Researcher: The target is the C-terminal domain-containing protein of the CapF capsular polysaccharide assembly family, from Clostridium.

Target sequence: MESQGFKIIKLATYNKRLNDEDKYGRIMTEKGELAILPADDINFLAYCDFIKGKEPRGNHYHKEKIEYLYVCKGRLKVYIKKAEDLEAEVHTFEMQGGDIVCIETGYTHAVEAIEEGYGIEFSKTKQEIIKQDSFYEKITEI

Starting minibinder: MSKAEELLEMARGLAGGGTSTSDFVKELEKLSKEELKEIIELFEEALEEEDNPNIQNNLSEAISAAKYVLKKK

Modeller: All the structures, and every verdict on whether a mutation helps, harms or preserves binding, are computed rather than measured.

Researcher: What does N57E do in the binder's helix 4?

Modeller: It is predicted to be beneficial. N57 lay against the target's K131 and hydrogen-bonded to the backbone of K131 and D133. E57 trades those contacts for a salt bridge with the target's K65, a plausible source of the gain. Elsewhere in the binder, S22 adds a hydrogen bond to target E55, L47 gains packing and a backbone hydrogen bond with K131, and Y68 leaves target E137. This variant becomes the parent.

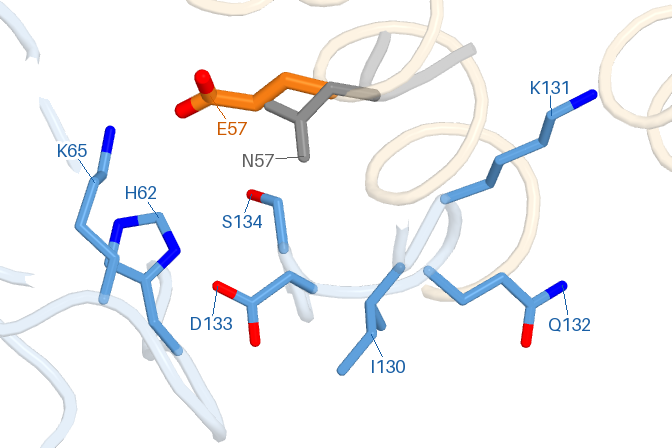
N57E is shown near target K65, K131 and D133, with the old side chain gray, the new one orange and target residues blue. Dashes in these pictures mark polar contacts in a single prediction; the text follows the consensus of the predictions, so the two can differ.

Researcher: And E50A, in the loop after helix 3?

Modeller: It is predicted to be neutral, so the parent stays. The backbone of E50 hydrogen-bonded to target K131, which alanine only grazes. Binder S22 also loses a hydrogen bond to target E55. Neither bond appears essential.

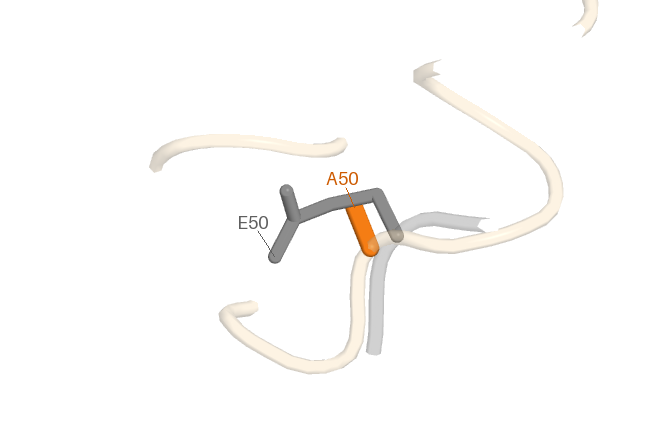
E50A is shown, with no target residue close enough to draw.

Researcher: What about E49L next door?

Modeller: Expected affinity is about the same. E49, in helix 3, only brushed target K131, and leucine makes no lasting contact. Binder P53 now rests against target Q127, without evident benefit. The parent is kept.

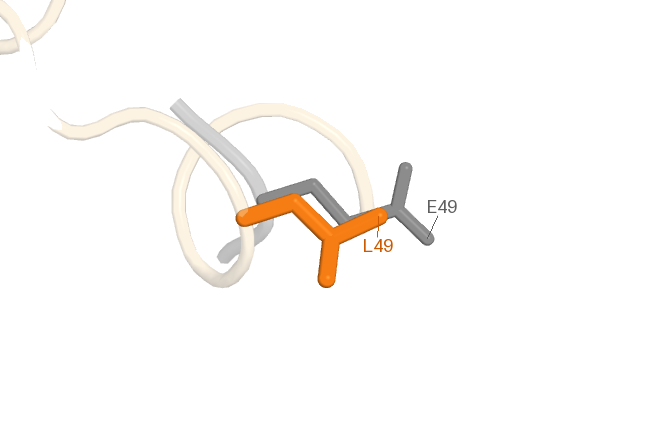
E49L appears without target residues, as none lies near enough.

Researcher: Suppose the loop's charge is reversed with E50K?

Modeller: That underperforms in silico and is dropped. Position 50 loses its hold on target K131, while binder L47 and S22 lose hydrogen bonds to K131 and E55, respectively. Since alanine is tolerated, the likelier problem is adding positive charge near a target lysine, rather than removing the glutamate.

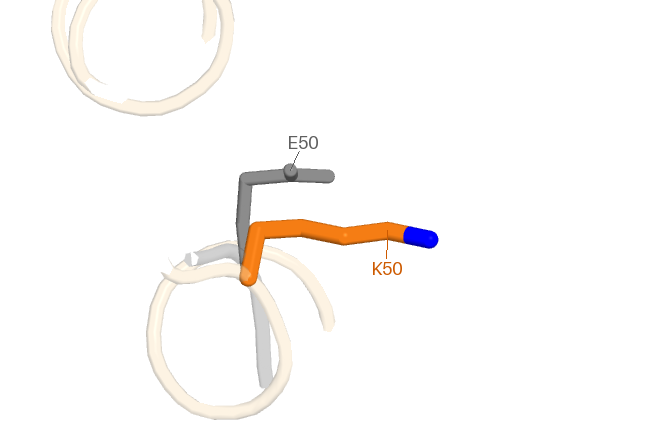
E50K is drawn with no target residue in range.

Researcher: How does Q56Y fare in helix 4?

Modeller: It is expected to reduce affinity, so Q56 stays. Glutamine packed against target K131, and tyrosine reaches I130 as well. Binder Y68 regains target E137, but L47 loses its grip on K131 and S22 a hydrogen bond to E55. The bulky ring may win its extra contact by unsettling others.

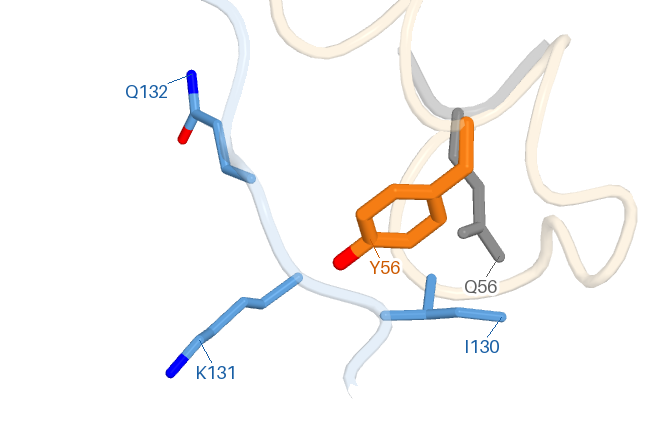
Q56Y is shown beside target I130, K131 and Q132.

Researcher: And S64K, farther along that helix?

Modeller: It is predicted to be strongly deleterious and is discarded. S64 nestles against the target's F135 and Y136 and hydrogen-bonds to the backbone of Y136. With lysine, no reliable binding arrangement emerges. A long, charged side chain probably cannot fit where the helix lies so close to the target strand.

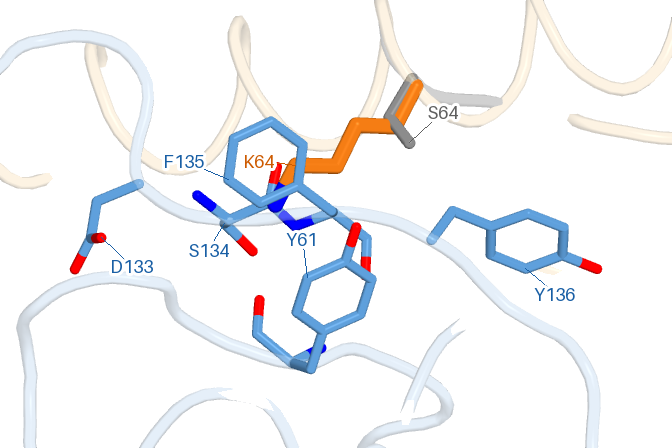
S64K is laid onto the parent's pose, near target S134, F135 and Y136.

Researcher: What happens with Y68V?

Modeller: It outperforms the parent in silico and replaces it. Tyrosine and valine both pack on target Y136 from late in helix 4, so the contacts do not explain the gain. A compact hydrophobic group seems sufficient here.

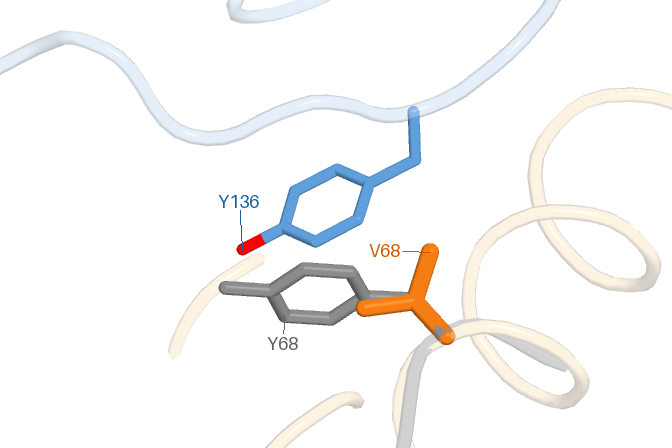
Y68V is shown against target Y136.

Researcher: With V68 in place, what does the reversion E57N do?

Modeller: Predicted affinity falls sharply, and E57 is retained. The salt bridge to target K65 is gone, and the binder has no dependable pose. That supports the value of the charge pair. The starting design did dock with N57, so the dependence may be greater once Y68 is trimmed.

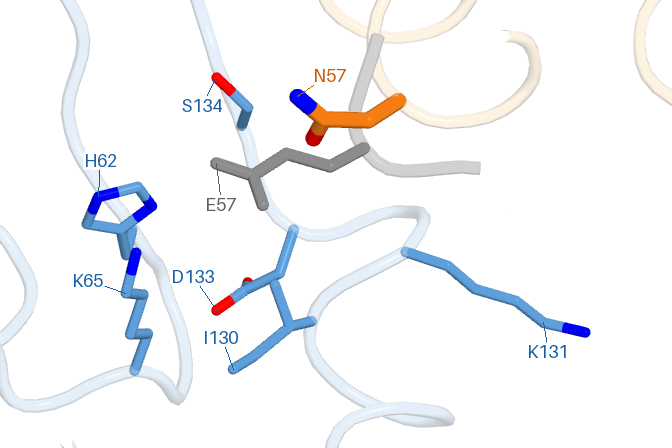
E57N is shown among target H62, K65, K131 and D133.

Researcher: What about L47A in helix 3?

Modeller: This variant underperforms badly in silico and is set aside. L47 packs against the target's K131 and Q132, and its backbone hydrogen-bonds to K131. With alanine, the binder cannot be placed with confidence. Leucine presumably covers the nonpolar stems of those side chains, which a methyl group cannot do.

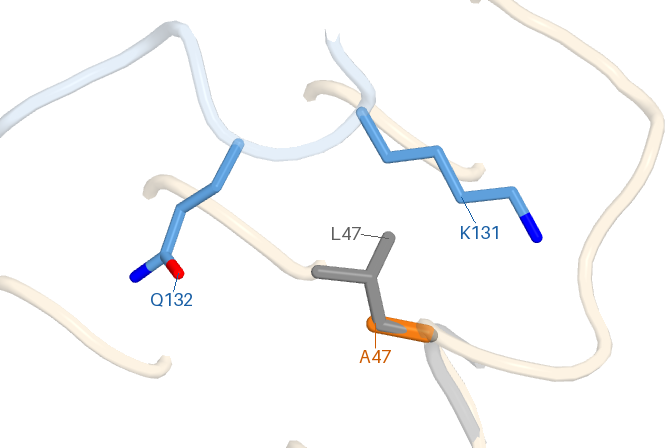
L47A is overlaid on the parent's pose, beside target K131 and Q132.

Researcher: And S60Y, back in helix 4?

Modeller: A large loss of affinity is expected, so S60 remains. Serine sits against target Q132 and S134 and hydrogen-bonds to the backbone of D133 and S134. Tyrosine packs on Q132 and F135 but forfeits those bonds. Binder E57 picks up contacts with target K131, while L47 loses its own and S22 loses a hydrogen bond to E55. Added bulk seems a poor substitute for a small hydroxyl that reaches the backbone.

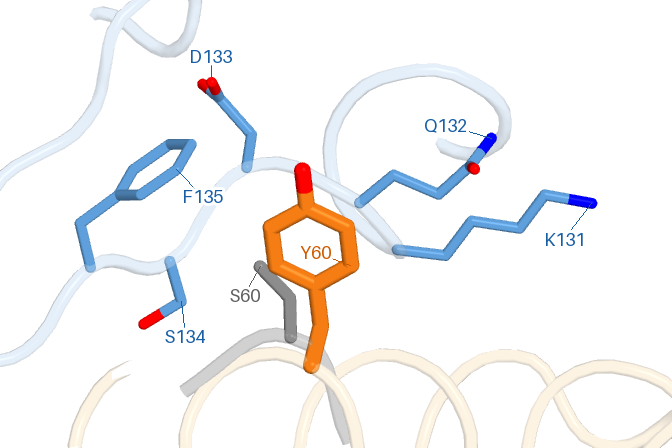
S60Y is shown along the target stretch from K131 to F135.

Researcher: Does D23E in helix 2 make a difference?

Modeller: It is predicted to be neutral and is not adopted. Neither acidic side chain makes a steady contact with the target.

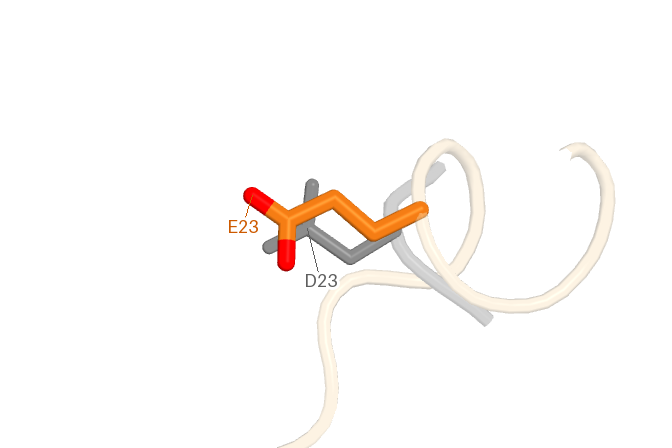
D23E is shown, with the target too distant to draw.

Researcher: And V25I in the same helix?

Modeller: It matches the parent in silico. Both branched side chains pack on target Y136, and the extra carbon brings no new partner. V25 stays.

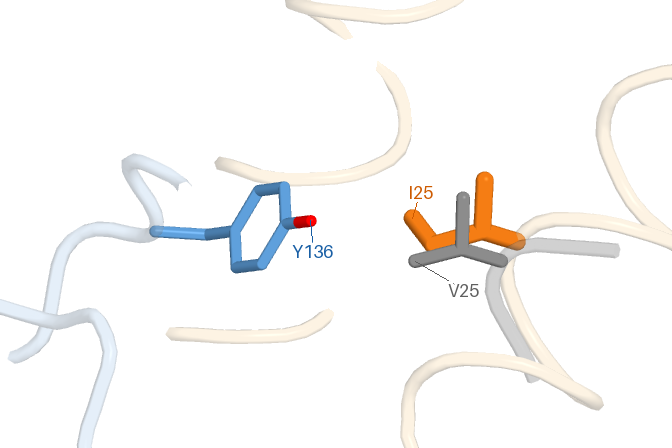
V25I is shown next to target Y136.

Researcher: How about I63L in helix 4?

Modeller: Affinity is expected to hold steady, and I63 is kept. Either isomer only skims target Q132, so branching probably matters little at this edge.

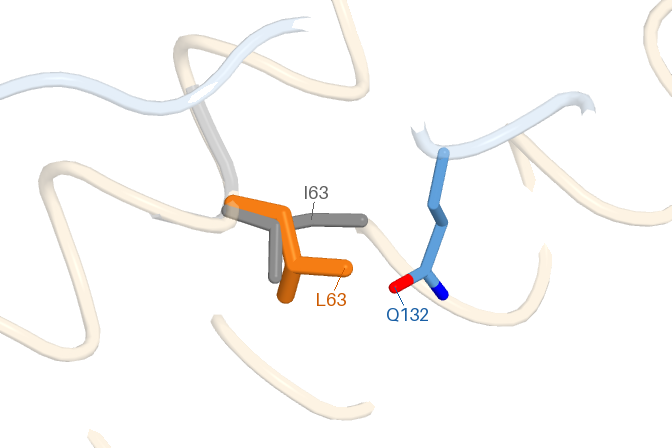
I63L is shown near target Q132.

Researcher: What does S22I do in helix 2?

Modeller: It is expected to enhance affinity and becomes the parent. S22 hydrogen-bonded to target E55 through both backbone and side chain, whereas isoleucine packs against it. Binder S20 and T21 still hydrogen-bond to E55, so covering the glutamate's nonpolar stem may be worth more than further polar contact.

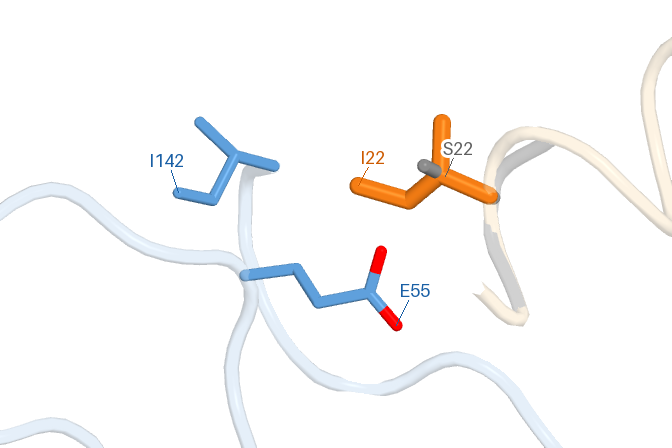
S22I is shown with target E55 and I142.

Researcher: And S64N?

Modeller: It performs far below the parent in silico and is rejected. Asparagine still touches target F135 and forms hydrogen bonds to Q132 and the backbone of S134. But serine's packing and hydrogen bond with Y136 are lost, and binder V68 also comes off that ring. Together with lysine, this suggests there is little room beyond a serine.

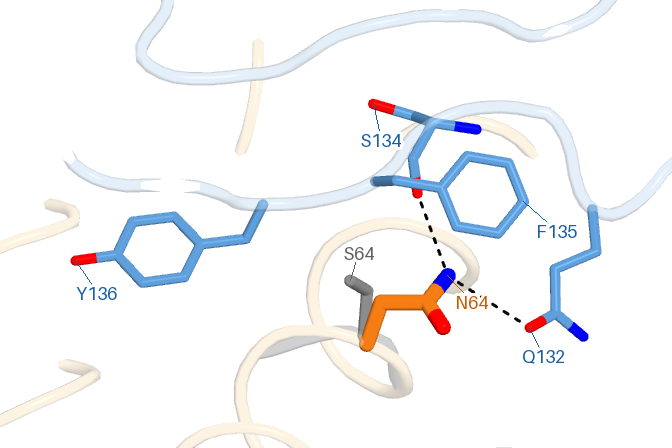
S64N is shown among target Q132, S134, F135 and Y136.

Researcher: Is D23E any different now that I22 is beside it?

Modeller: It is again predicted to be neutral, and D23 stays. Position 23 still makes no sustained contact with either side chain.

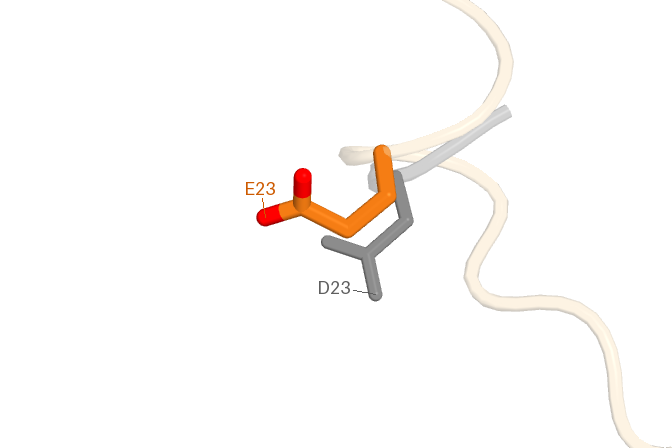
D23E is shown in the I22 background, with no target residue within drawing range.

Researcher: What about Q56S?

Modeller: Predicted binding is essentially unchanged, so the parent stands. Glutamine's packing on target K131 dwindles to a light touch with serine. That contact seems dispensable, which fits the idea that tyrosine's problem was bulk.

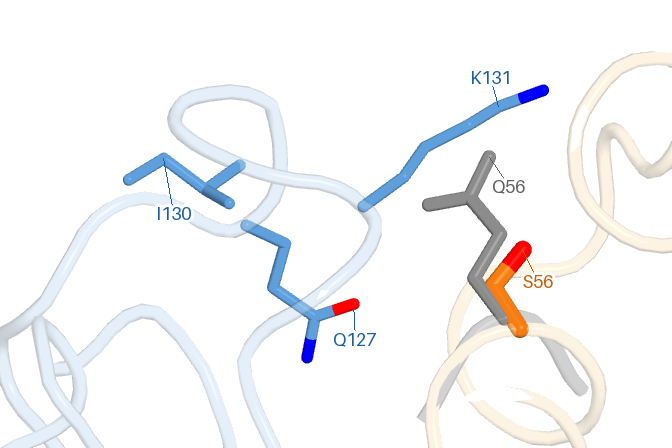
Q56S is shown near target Q127, I130 and K131.

Researcher: Which design comes out best overall?

Modeller: The one carrying S22I/N57E/Y68V. It far outperforms the starting design in silico, and its interface is predicted with confidence.

Final sequence: MSKAEELLEMARGLAGGGTSTIDFVKELEKLSKEELKEIIELFEEALEEEDNPNIQENLSEAISAAKVVLKKK

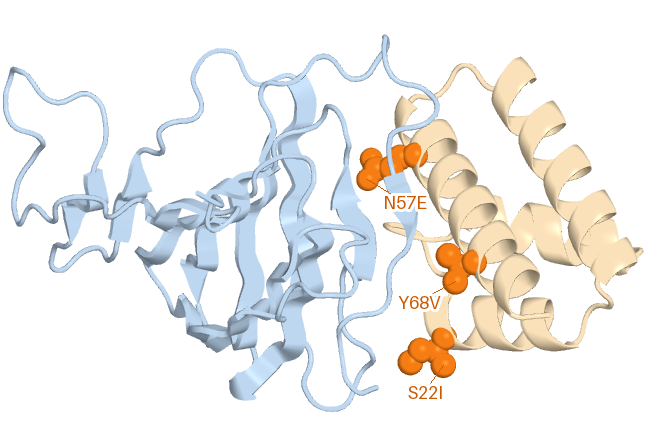
The final complex is shown with the target pale blue, the binder pale orange and the mutated side chains as orange spheres.

Researcher: So what does this target want from a binder?

Modeller: The predictions favor a helix lying closely along the target's K131 to Y136 stretch. On that helix, they favor small serines at binder positions 60 and 64 that hydrogen-bond to the target backbone. They also favor glutamate at 57 to pair with target K65, even though target E67 carries a like charge nearby. Binder E61 hydrogen-bonds to target H60 and S134, but no variant tests its importance.

Around that core, the favored side chains are hydrophobic: leucine at 47 against target K131 and Q132, valine at 68 and valine or isoleucine at 25 against Y136, and isoleucine at 22 against E55, alongside the hydrogen bonds from binder S20 and T21. Positions 23, 49 and 63 tolerate the substitutions tried.

The predictions argue against enlarging 60 or 64, shrinking 47, removing the charge at 57, or placing lysine at 50 or tyrosine at 56.